User: The target is an FeS cluster biogenesis domain-containing protein from Lactobacillaceae. Its site combines a helical patch, strand residues and glycine-rich loops, and the binder is an antibody Fv.

Target sequence: MLNLHVTPSMQQLMADKRLSDRPLLLITDDGGGRYSLSGGACTIGAKFSLIVLTAPDARYPLSIQNDADWSLKTSDYDAAFMGPGLVLDYKNHQIQLRDNAGLLDSAVEIADGAAVLAAFNQGIVAKGESC

Starting Fv: VH: EVQLVESGGGLVQPGRSLRLSCTASGFSIKKGLMSWVRQAPGKGLEWVAEIENEANNYHTEYAESVKGRFTISRDDSKSIVYLQMNSLRTEDTALYYCTRVAKRVSQDGEVLFYYMIVWGKGTTVTVSS VL: DIQMTQSPSSVSASVGDRVTITCRASQSVNKYVNWYQQKPGKAPKLLIYAANLLQSGVPSRFSGSGSGTDFTLTISSLQPEDFASYFCQQGYVLPFTFGGGTKVEME

This is the structural model for those sequences.
Amino acid sequence: MLNLHVTPSMQQLMADKRLSDRPLLLITDDGGGRYSLSGGACTIGAKFSLIVLTAPDARYPLSIQNDADWSLKTSDYDAAFMGPGLVLDYKNHQIQLRDNAGLLDSAVEIADGAAVLAAFNQGIVAKGESC
Amino acid sequence: EVQLVESGGGLVQPGRSLRLSCTASGFSIKKGLMSWVRQAPGKGLEWVAEIENEANNYHTEYAESVKGRFTISRDDSKSIVYLQMNSLRTEDTALYYCTRVAKRVSQDGEVLFYYMIVWGKGTTVTVSS
Amino acid sequence: DIQMTQSPSSVSASVGDRVTITCRASQSVNKYVNWYQQKPGKAPKLLIYAANLLQSGVPSRFSGSGSGTDFTLTISSLQPEDFASYFCQQGYVLPFTFGGGTKVEME
Repeated sequence: MLNLHVTPSMQQLMADKRLSDRPLLLITDDGGGRYSLSGGACTIGAKFSLIVLTAPDARYPLSIQNDADWSLKTSDYDAAFMGPGLVLDYKNHQIQLRDNAGLLDSAVEIADGAAVLAAFNQGIVAKGESC
Repeated sequence: EVQLVESGGGLVQPGRSLRLSCTASGFSIKKGLMSWVRQAPGKGLEWVAEIENEANNYHTEYAESVKGRFTISRDDSKSIVYLQMNSLRTEDTALYYCTRVAKRVSQDGEVLFYYMIVWGKGTTVTVSS
Repeated sequence: DIQMTQSPSSVSASVGDRVTITCRASQSVNKYVNWYQQKPGKAPKLLIYAANLLQSGVPSRFSGSGSGTDFTLTISSLQPEDFASYFCQQGYVLPFTFGGGTKVEME
């Protein structure tokens, strides 16, 4: 069972965007699932995204306990990259994901799930770029 | 169903070449650091080579025992990692595993450490006269 | 290169036993030692990373400790599925190196 600490600044960011009550996914962009983003984001380690859904998705059944009362889920593959002491923090205009072993992603993206699905259904795939 | 499946192993004579392939399914290798680890019969594990993702310029590293003879490469569009093995020696006889490598970094962006988070099933290479 | 010396090479144990495996690095690797389980005919599977952090889905009977040069993997109460080989690996500096392995066998 994953436990996520959402810092006050990160909670405020999601509240300001009116996204706190939406179903959410925390996933990697190499997970192979329908919401996994592709692209050349410049991060060290796996690239993570916070996906905002209109409704829960059964392909992501694993709940992430959290102190922000978010409806937050992931998959078994995505969870394998996250360890104990997981923290999502908004600072310096970037969203950081870390755990007790170190930083996972310094630039987590918030993405609209419907928009991501629309892009994939049209065959639009972000081309890889160097940092 | 996340999988790495290696292929291309076989029996070859010393001095010959062999190309291993590693096909990923259930995830994309595009963002992944990928590596090869081998296990000689009845022996432990030996890291062989690694290749970074495009964002890290596909940087490669090799064990000294294979440097100059082995070349790791990748085709992200097909989710395949390759190991070209030239000038094979009897001591290269092993079960070869493809791995997805994970890492953690400091707040300054320096890599702290690496670990092999996904392993393939392996493909056997036998180099014998 | 950093050598990883693992002991014992084998241990005979019964279900319910406490099993301890040690690993020593030839120079400091901070806490950056990982542990893998390998069942016969199967690929290795990650158990523990960074000395003491359990990988997702690994039972809590597995624990790790250590820093610097001395590291330990402990199985608090051995289960039938735990009869396997175990390998330590330093993930700190290239080339990444593995211990020689410990085979845990049914007594």

How should I read the results?

Expert: All the structures and binding outcomes here come from computation, and none from measurement. H: and L: mark the binder's heavy and light chains, each numbered sequentially, while target residues have no prefix. Each variant is compared with the template, the best design up to that point.

User: What does H:V105Q do in CDR-H3?

Expert: H:Val105 rests against Ile44 and Leu103 and forms a backbone hydrogen bond with Leu103. Predicted affinity increases, and this variant becomes the template. Glutamine keeps the backbone bond but loses the packing, so the contacts do not explain the gain.

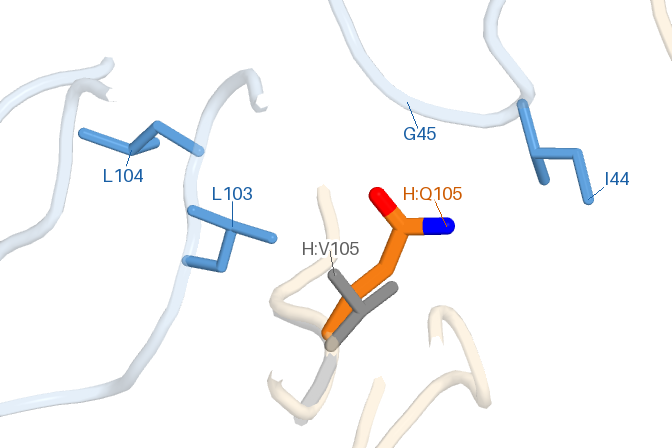
H:V105Q is shown with the old side chain gray, the new one orange, and target residues including Ile44 and Leu103 blue. Here and below, any dashes link polar atoms that lie close in one sampled model; only those that persist from model to model count as bonds in the text.

User: What about its neighbor, with H:R104Q?

Expert: H:Arg104 forms a salt bridge with Asp99, hydrogen-bonds to the Phe81 backbone and lies against Ala101, Gly102 and Leu104. The swap is predicted to impair binding severely. No reliable placement of the antibody emerges, plausibly because glutamine lacks arginine's charge and reach.

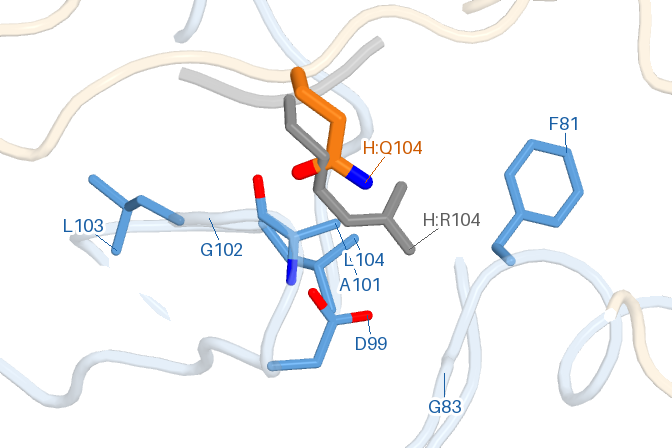
H:R104Q is overlaid on the template's pose near Phe81 and Asp99.

User: And H:R104N?

Expert: This replaces the same arginine, the partner of Asp99. Predicted affinity decreases sharply. The binding geometry is uncertain, but asparagine is neutral and shorter still, so the same explanation probably applies.

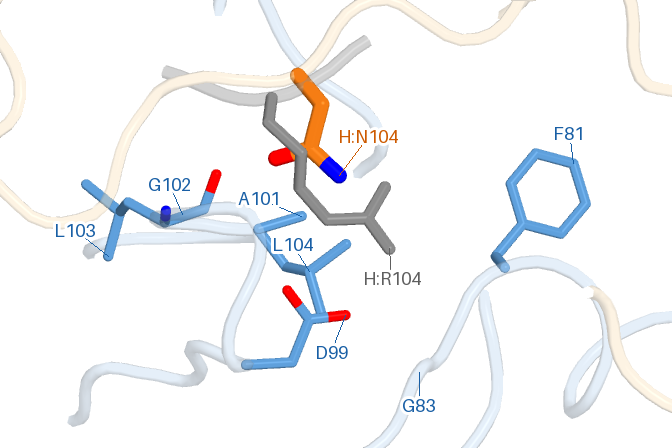
H:R104N is laid onto the template's pose beside Asp99 and Gly102.

User: How does H:F113M fare?

Expert: H:Phe113, also in CDR-H3, leans on Ala101. The calculation strongly disfavors methionine and yields no dependable complex. A rigid ring may support the loop's shape in a way a flexible chain cannot.

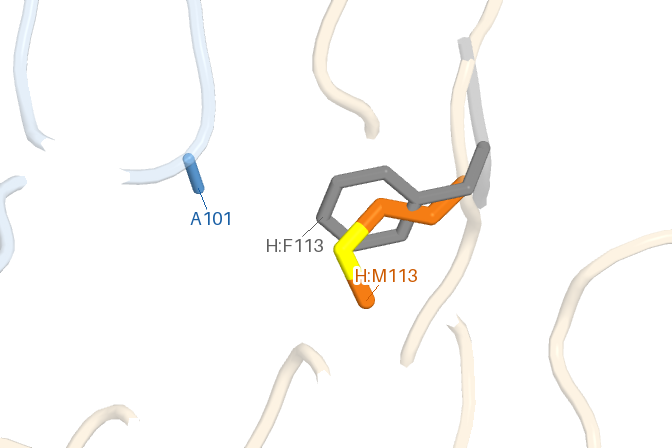
H:F113M appears beside the target's Ala101.

User: What if H:R104W and H:I117F come together?

Expert: The arginine pairs with Asp99, while H:Ile117 in CDR-H3 touches the helical residues Ala80 and Phe81. Predicted affinity decreases greatly, with no trustworthy structure to inspect. Lost charge or aromatic crowding could be responsible, and the swaps' effects cannot be separated.

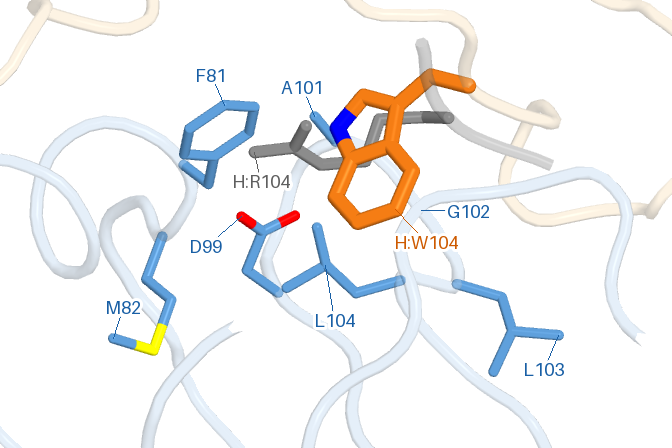
H:R104W is superimposed on the template's pose near Phe81 and Asp99.

User: What happens with H:Q105G?

Expert: H:Gln105 holds Leu103 through its backbone. Glycine is predicted to impair binding. That bond survives and others form to Gly39 and Gly45, but Phe81 loses its contact with H:Ala102 and its hydrogen bond from H:Arg104. Glycine may leave the loop too flexible.

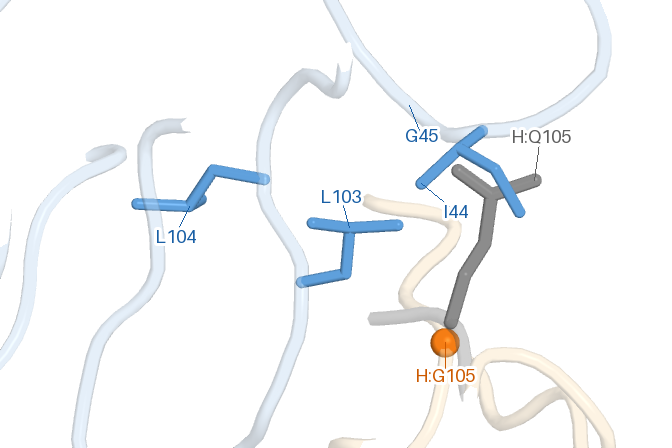
H:Q105G is shown with Ile44, Gly45 and Leu103.

User: And H:R100V?

Expert: H:Arg100, at the base of CDR-H3, forms a salt bridge with Asp30 and lies against Phe81. Valine is heavily disfavored by the calculation, and its contacts cannot be assigned reliably. Such a short side chain probably reaches neither partner.

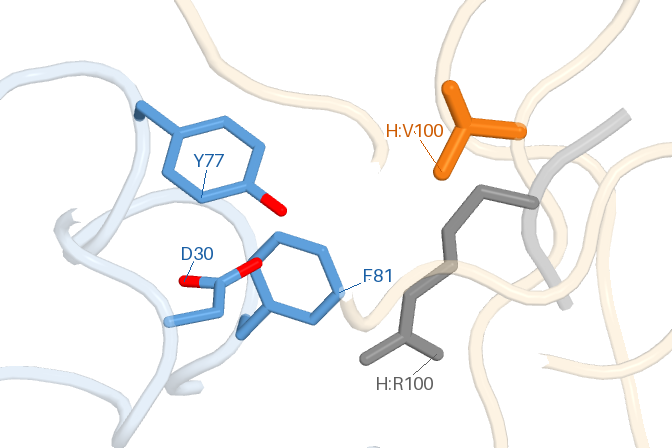
H:R100V is drawn with Asp30, Tyr77 and Phe81.

User: On the light chain, what does L:Y49D do?

Expert: The framework residue L:Tyr49 touches Ala101. Predicted affinity decreases steeply, and the bound arrangement is unresolved. Aspartate removes a large ring and may bring an unwelcome negative charge near Asp99.

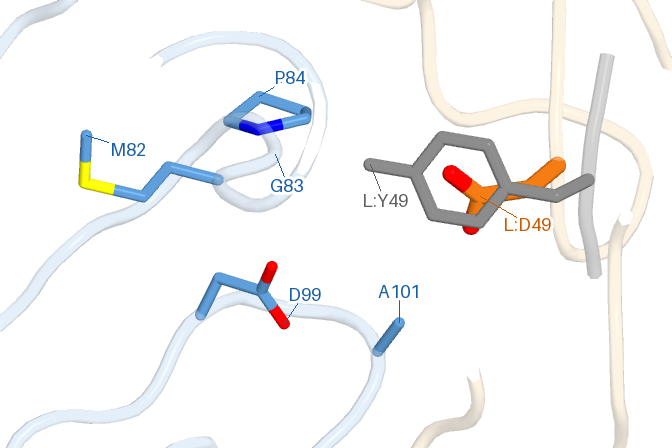
L:Y49D is shown near Pro84, Asp99 and Ala101.

User: How about L:L53I?

Expert: L:Leu53 in CDR-L2 sits against Asn100 and Ala101. The swap is predicted to improve binding and joins H:V105Q in the template. Isoleucine keeps Ala101 and trades Asn100 for Pro84, while L:Tyr49 loses its Ala101 contact. Branching closer to the backbone may fit the nonpolar proline ring better.

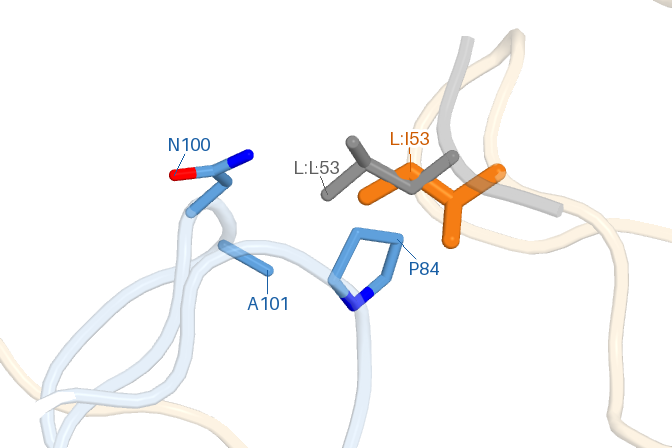
L:L53I appears with Pro84, Asn100 and Ala101.

User: What does H:S28Q do in CDR-H1?

Expert: H:Ser28 lies against Asp30, and their backbones share a hydrogen bond. Predicted affinity is essentially unchanged, so the template stays. Glutamine keeps the bond and rests on Gly32 instead, apparently an even exchange.

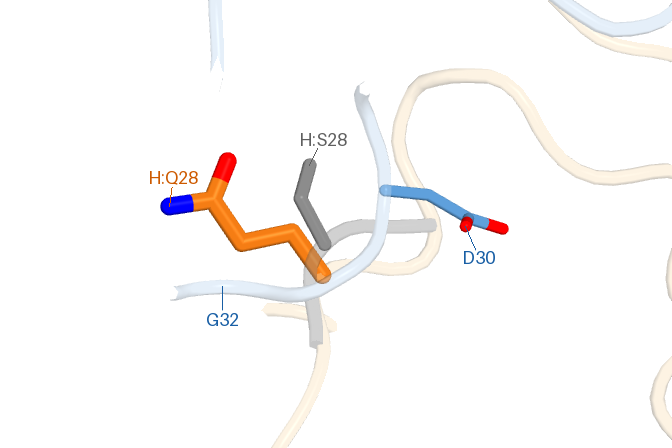
H:S28Q is shown beside Asp30 and Gly32.

User: What about H:G26E with H:R104N?

Expert: H:Gly26 in CDR-H1 only grazes Gly31 and Gly32, while H:Arg104 engages Asp99 and its surroundings. The pair is predicted to impair binding greatly, leaving no credible model of the complex. H:R104N alone is similarly disfavored on the earlier template, so this says little about the glutamate.

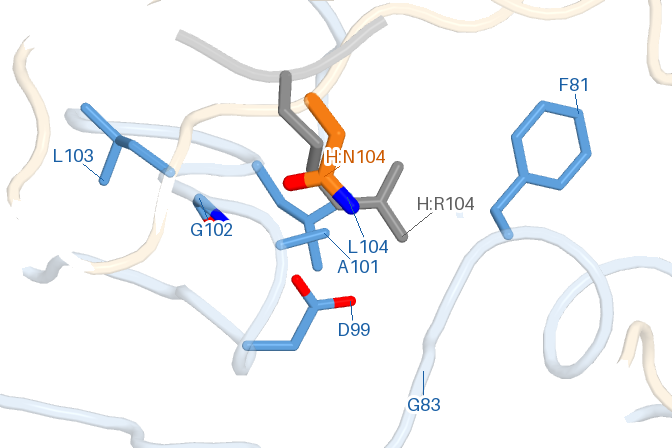
H:R104N is overlaid on the template's pose among Phe81, Asp99 and Leu104.

User: And H:R104G with H:Q107V?

Expert: These replace the arginine facing Asp99 and a CDR-H3 glutamine that hydrogen-bonds to Gln96. The calculation strongly disfavors the variant and cannot place it with confidence. Neither new residue can make those polar interactions. Losing the arginine may be explanation enough, though the valine is not tested alone.

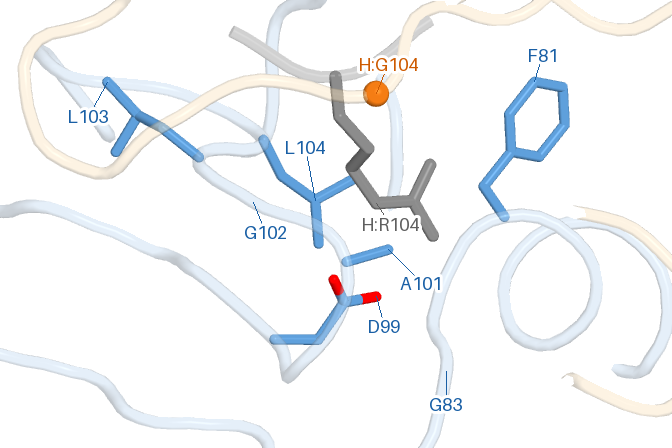
H:R104G is laid onto the template's pose near Asp99 and Ala101.

User: What comes of H:R100Y with H:Q105L?

Expert: H:Arg100 contacts Asp30 and Phe81, and H:Gln105 bonds to the Leu103 backbone. Predicted affinity increases greatly, and both swaps enter the template.

H:Tyr100 gives up the salt bridge but stays against Phe81. H:Leu105 keeps the backbone bond and nestles against Ile44, Gly45 and Leu103. Elsewhere, H:Ser28 rearranges its hydrogen bonding with Asp30, H:Lys30 meets Gly31, and H:Ala102 and H:Arg104 lose their links to Phe81. Tyrosine may supply bulk that valine lacks at H:100, while leucine may bury a hydrophobic patch, but neither can be credited alone.

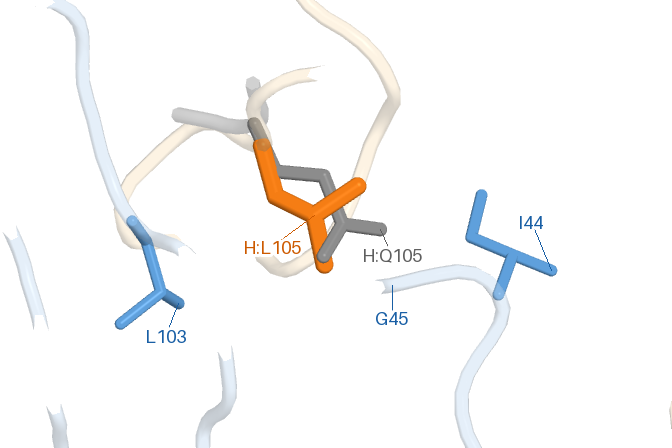
H:Q105L is drawn with Ile44, Gly45 and Leu103.

User: How do H:S28P and L:I53D fare together?

Expert: H:Ser28 hydrogen-bonds with Asp30, and L:Ile53 touches Pro84 and Ala101. Predicted affinity decreases. Proline contacts Asp30 and Gly32 without those bonds, and aspartate keeps only Pro84. Among other shifts, H:Lys31 loses its backbone bond to Asp30, while L:Tyr49 regains Ala101. The cost could come from proline's inability to donate a hydrogen bond, from placing a charge on a nonpolar surface, or from both.

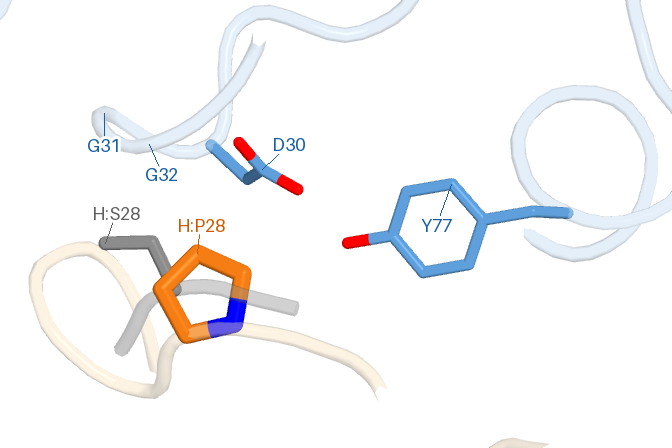
H:S28P appears with Asp30, Gly32 and Tyr77.

User: What about H:S28E with H:G109A?

Expert: The serine bonds with Asp30, while H:Gly109 in CDR-H3 just brushes Ile44. This variant is strongly disfavored by the calculation. Glutamate makes a backbone bond with Asp30 and touches Gly32, and alanine finds no lasting contact. Despite new links to Gly102 and Ala80, H:Asn56 and H:Lys103 lose interactions with Ile44, and H:Lys31 leaves Lys47. Repulsion from Asp30 or a reshaped CDR-H3 could each contribute.

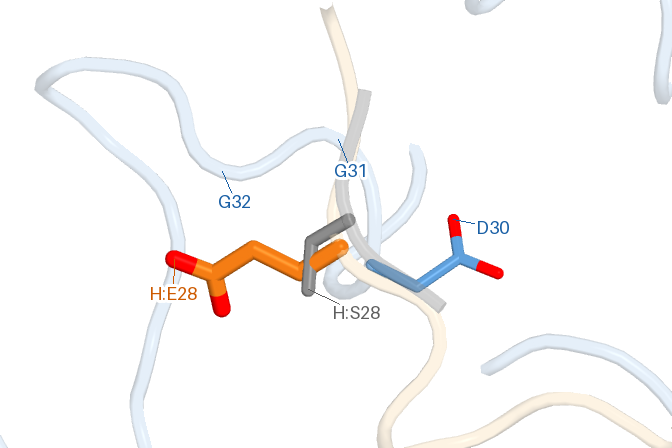
H:S28E is shown beside Asp30, Gly31 and Gly32.

User: Which design is best overall?

Expert: It carries H:R100Y, H:V105L and L:L53I relative to the start. Its predicted binding is far better, and its interface is modelled with confidence.

Final Fv: VH: EVQLVESGGGLVQPGRSLRLSCTASGFSIKKGLMSWVRQAPGKGLEWVAEIENEANNYHTEYAESVKGRFTISRDDSKSIVYLQMNSLRTEDTALYYCTYVAKRLSQDGEVLFYYMIVWGKGTTVTVSS VL: DIQMTQSPSSVSASVGDRVTITCRASQSVNKYVNWYQQKPGKAPKLLIYAANILQSGVPSRFSGSGSGTDFTLTISSLQPEDFASYFCQQGYVLPFTFGGGTKVEME

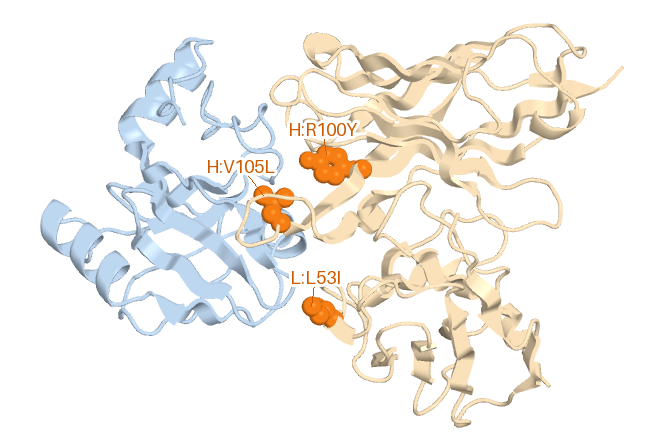
The final complex shows the target in pale blue and the binder in pale orange, with side chains that differ from the start as orange spheres.

User: So what does this target want from a binder?

Expert: The predictions favor an interface centered on CDR-H3, with a long, positive arginine at H:104 facing Asp99 and an aromatic ring at H:113 against Ala101. They favor tyrosine at H:100 against Phe81 together with leucine at H:105, which covers Ile44 and Leu103 while bonding to the latter's backbone. Around that core, they prefer isoleucine at L:53 by Pro84, and tyrosine over aspartate at L:49. Serine at H:28 suits Asp30, with glutamine tolerated on an earlier template.

The calculation argues against replacing H:Arg104, shortening H:100 to valine, or putting glycine at H:105 or methionine at H:113. Every variant that adds an acidic residue is also disfavored, which fits a site bearing Asp29, Asp30 and Asp99, although only L:Y49D tests such a swap alone.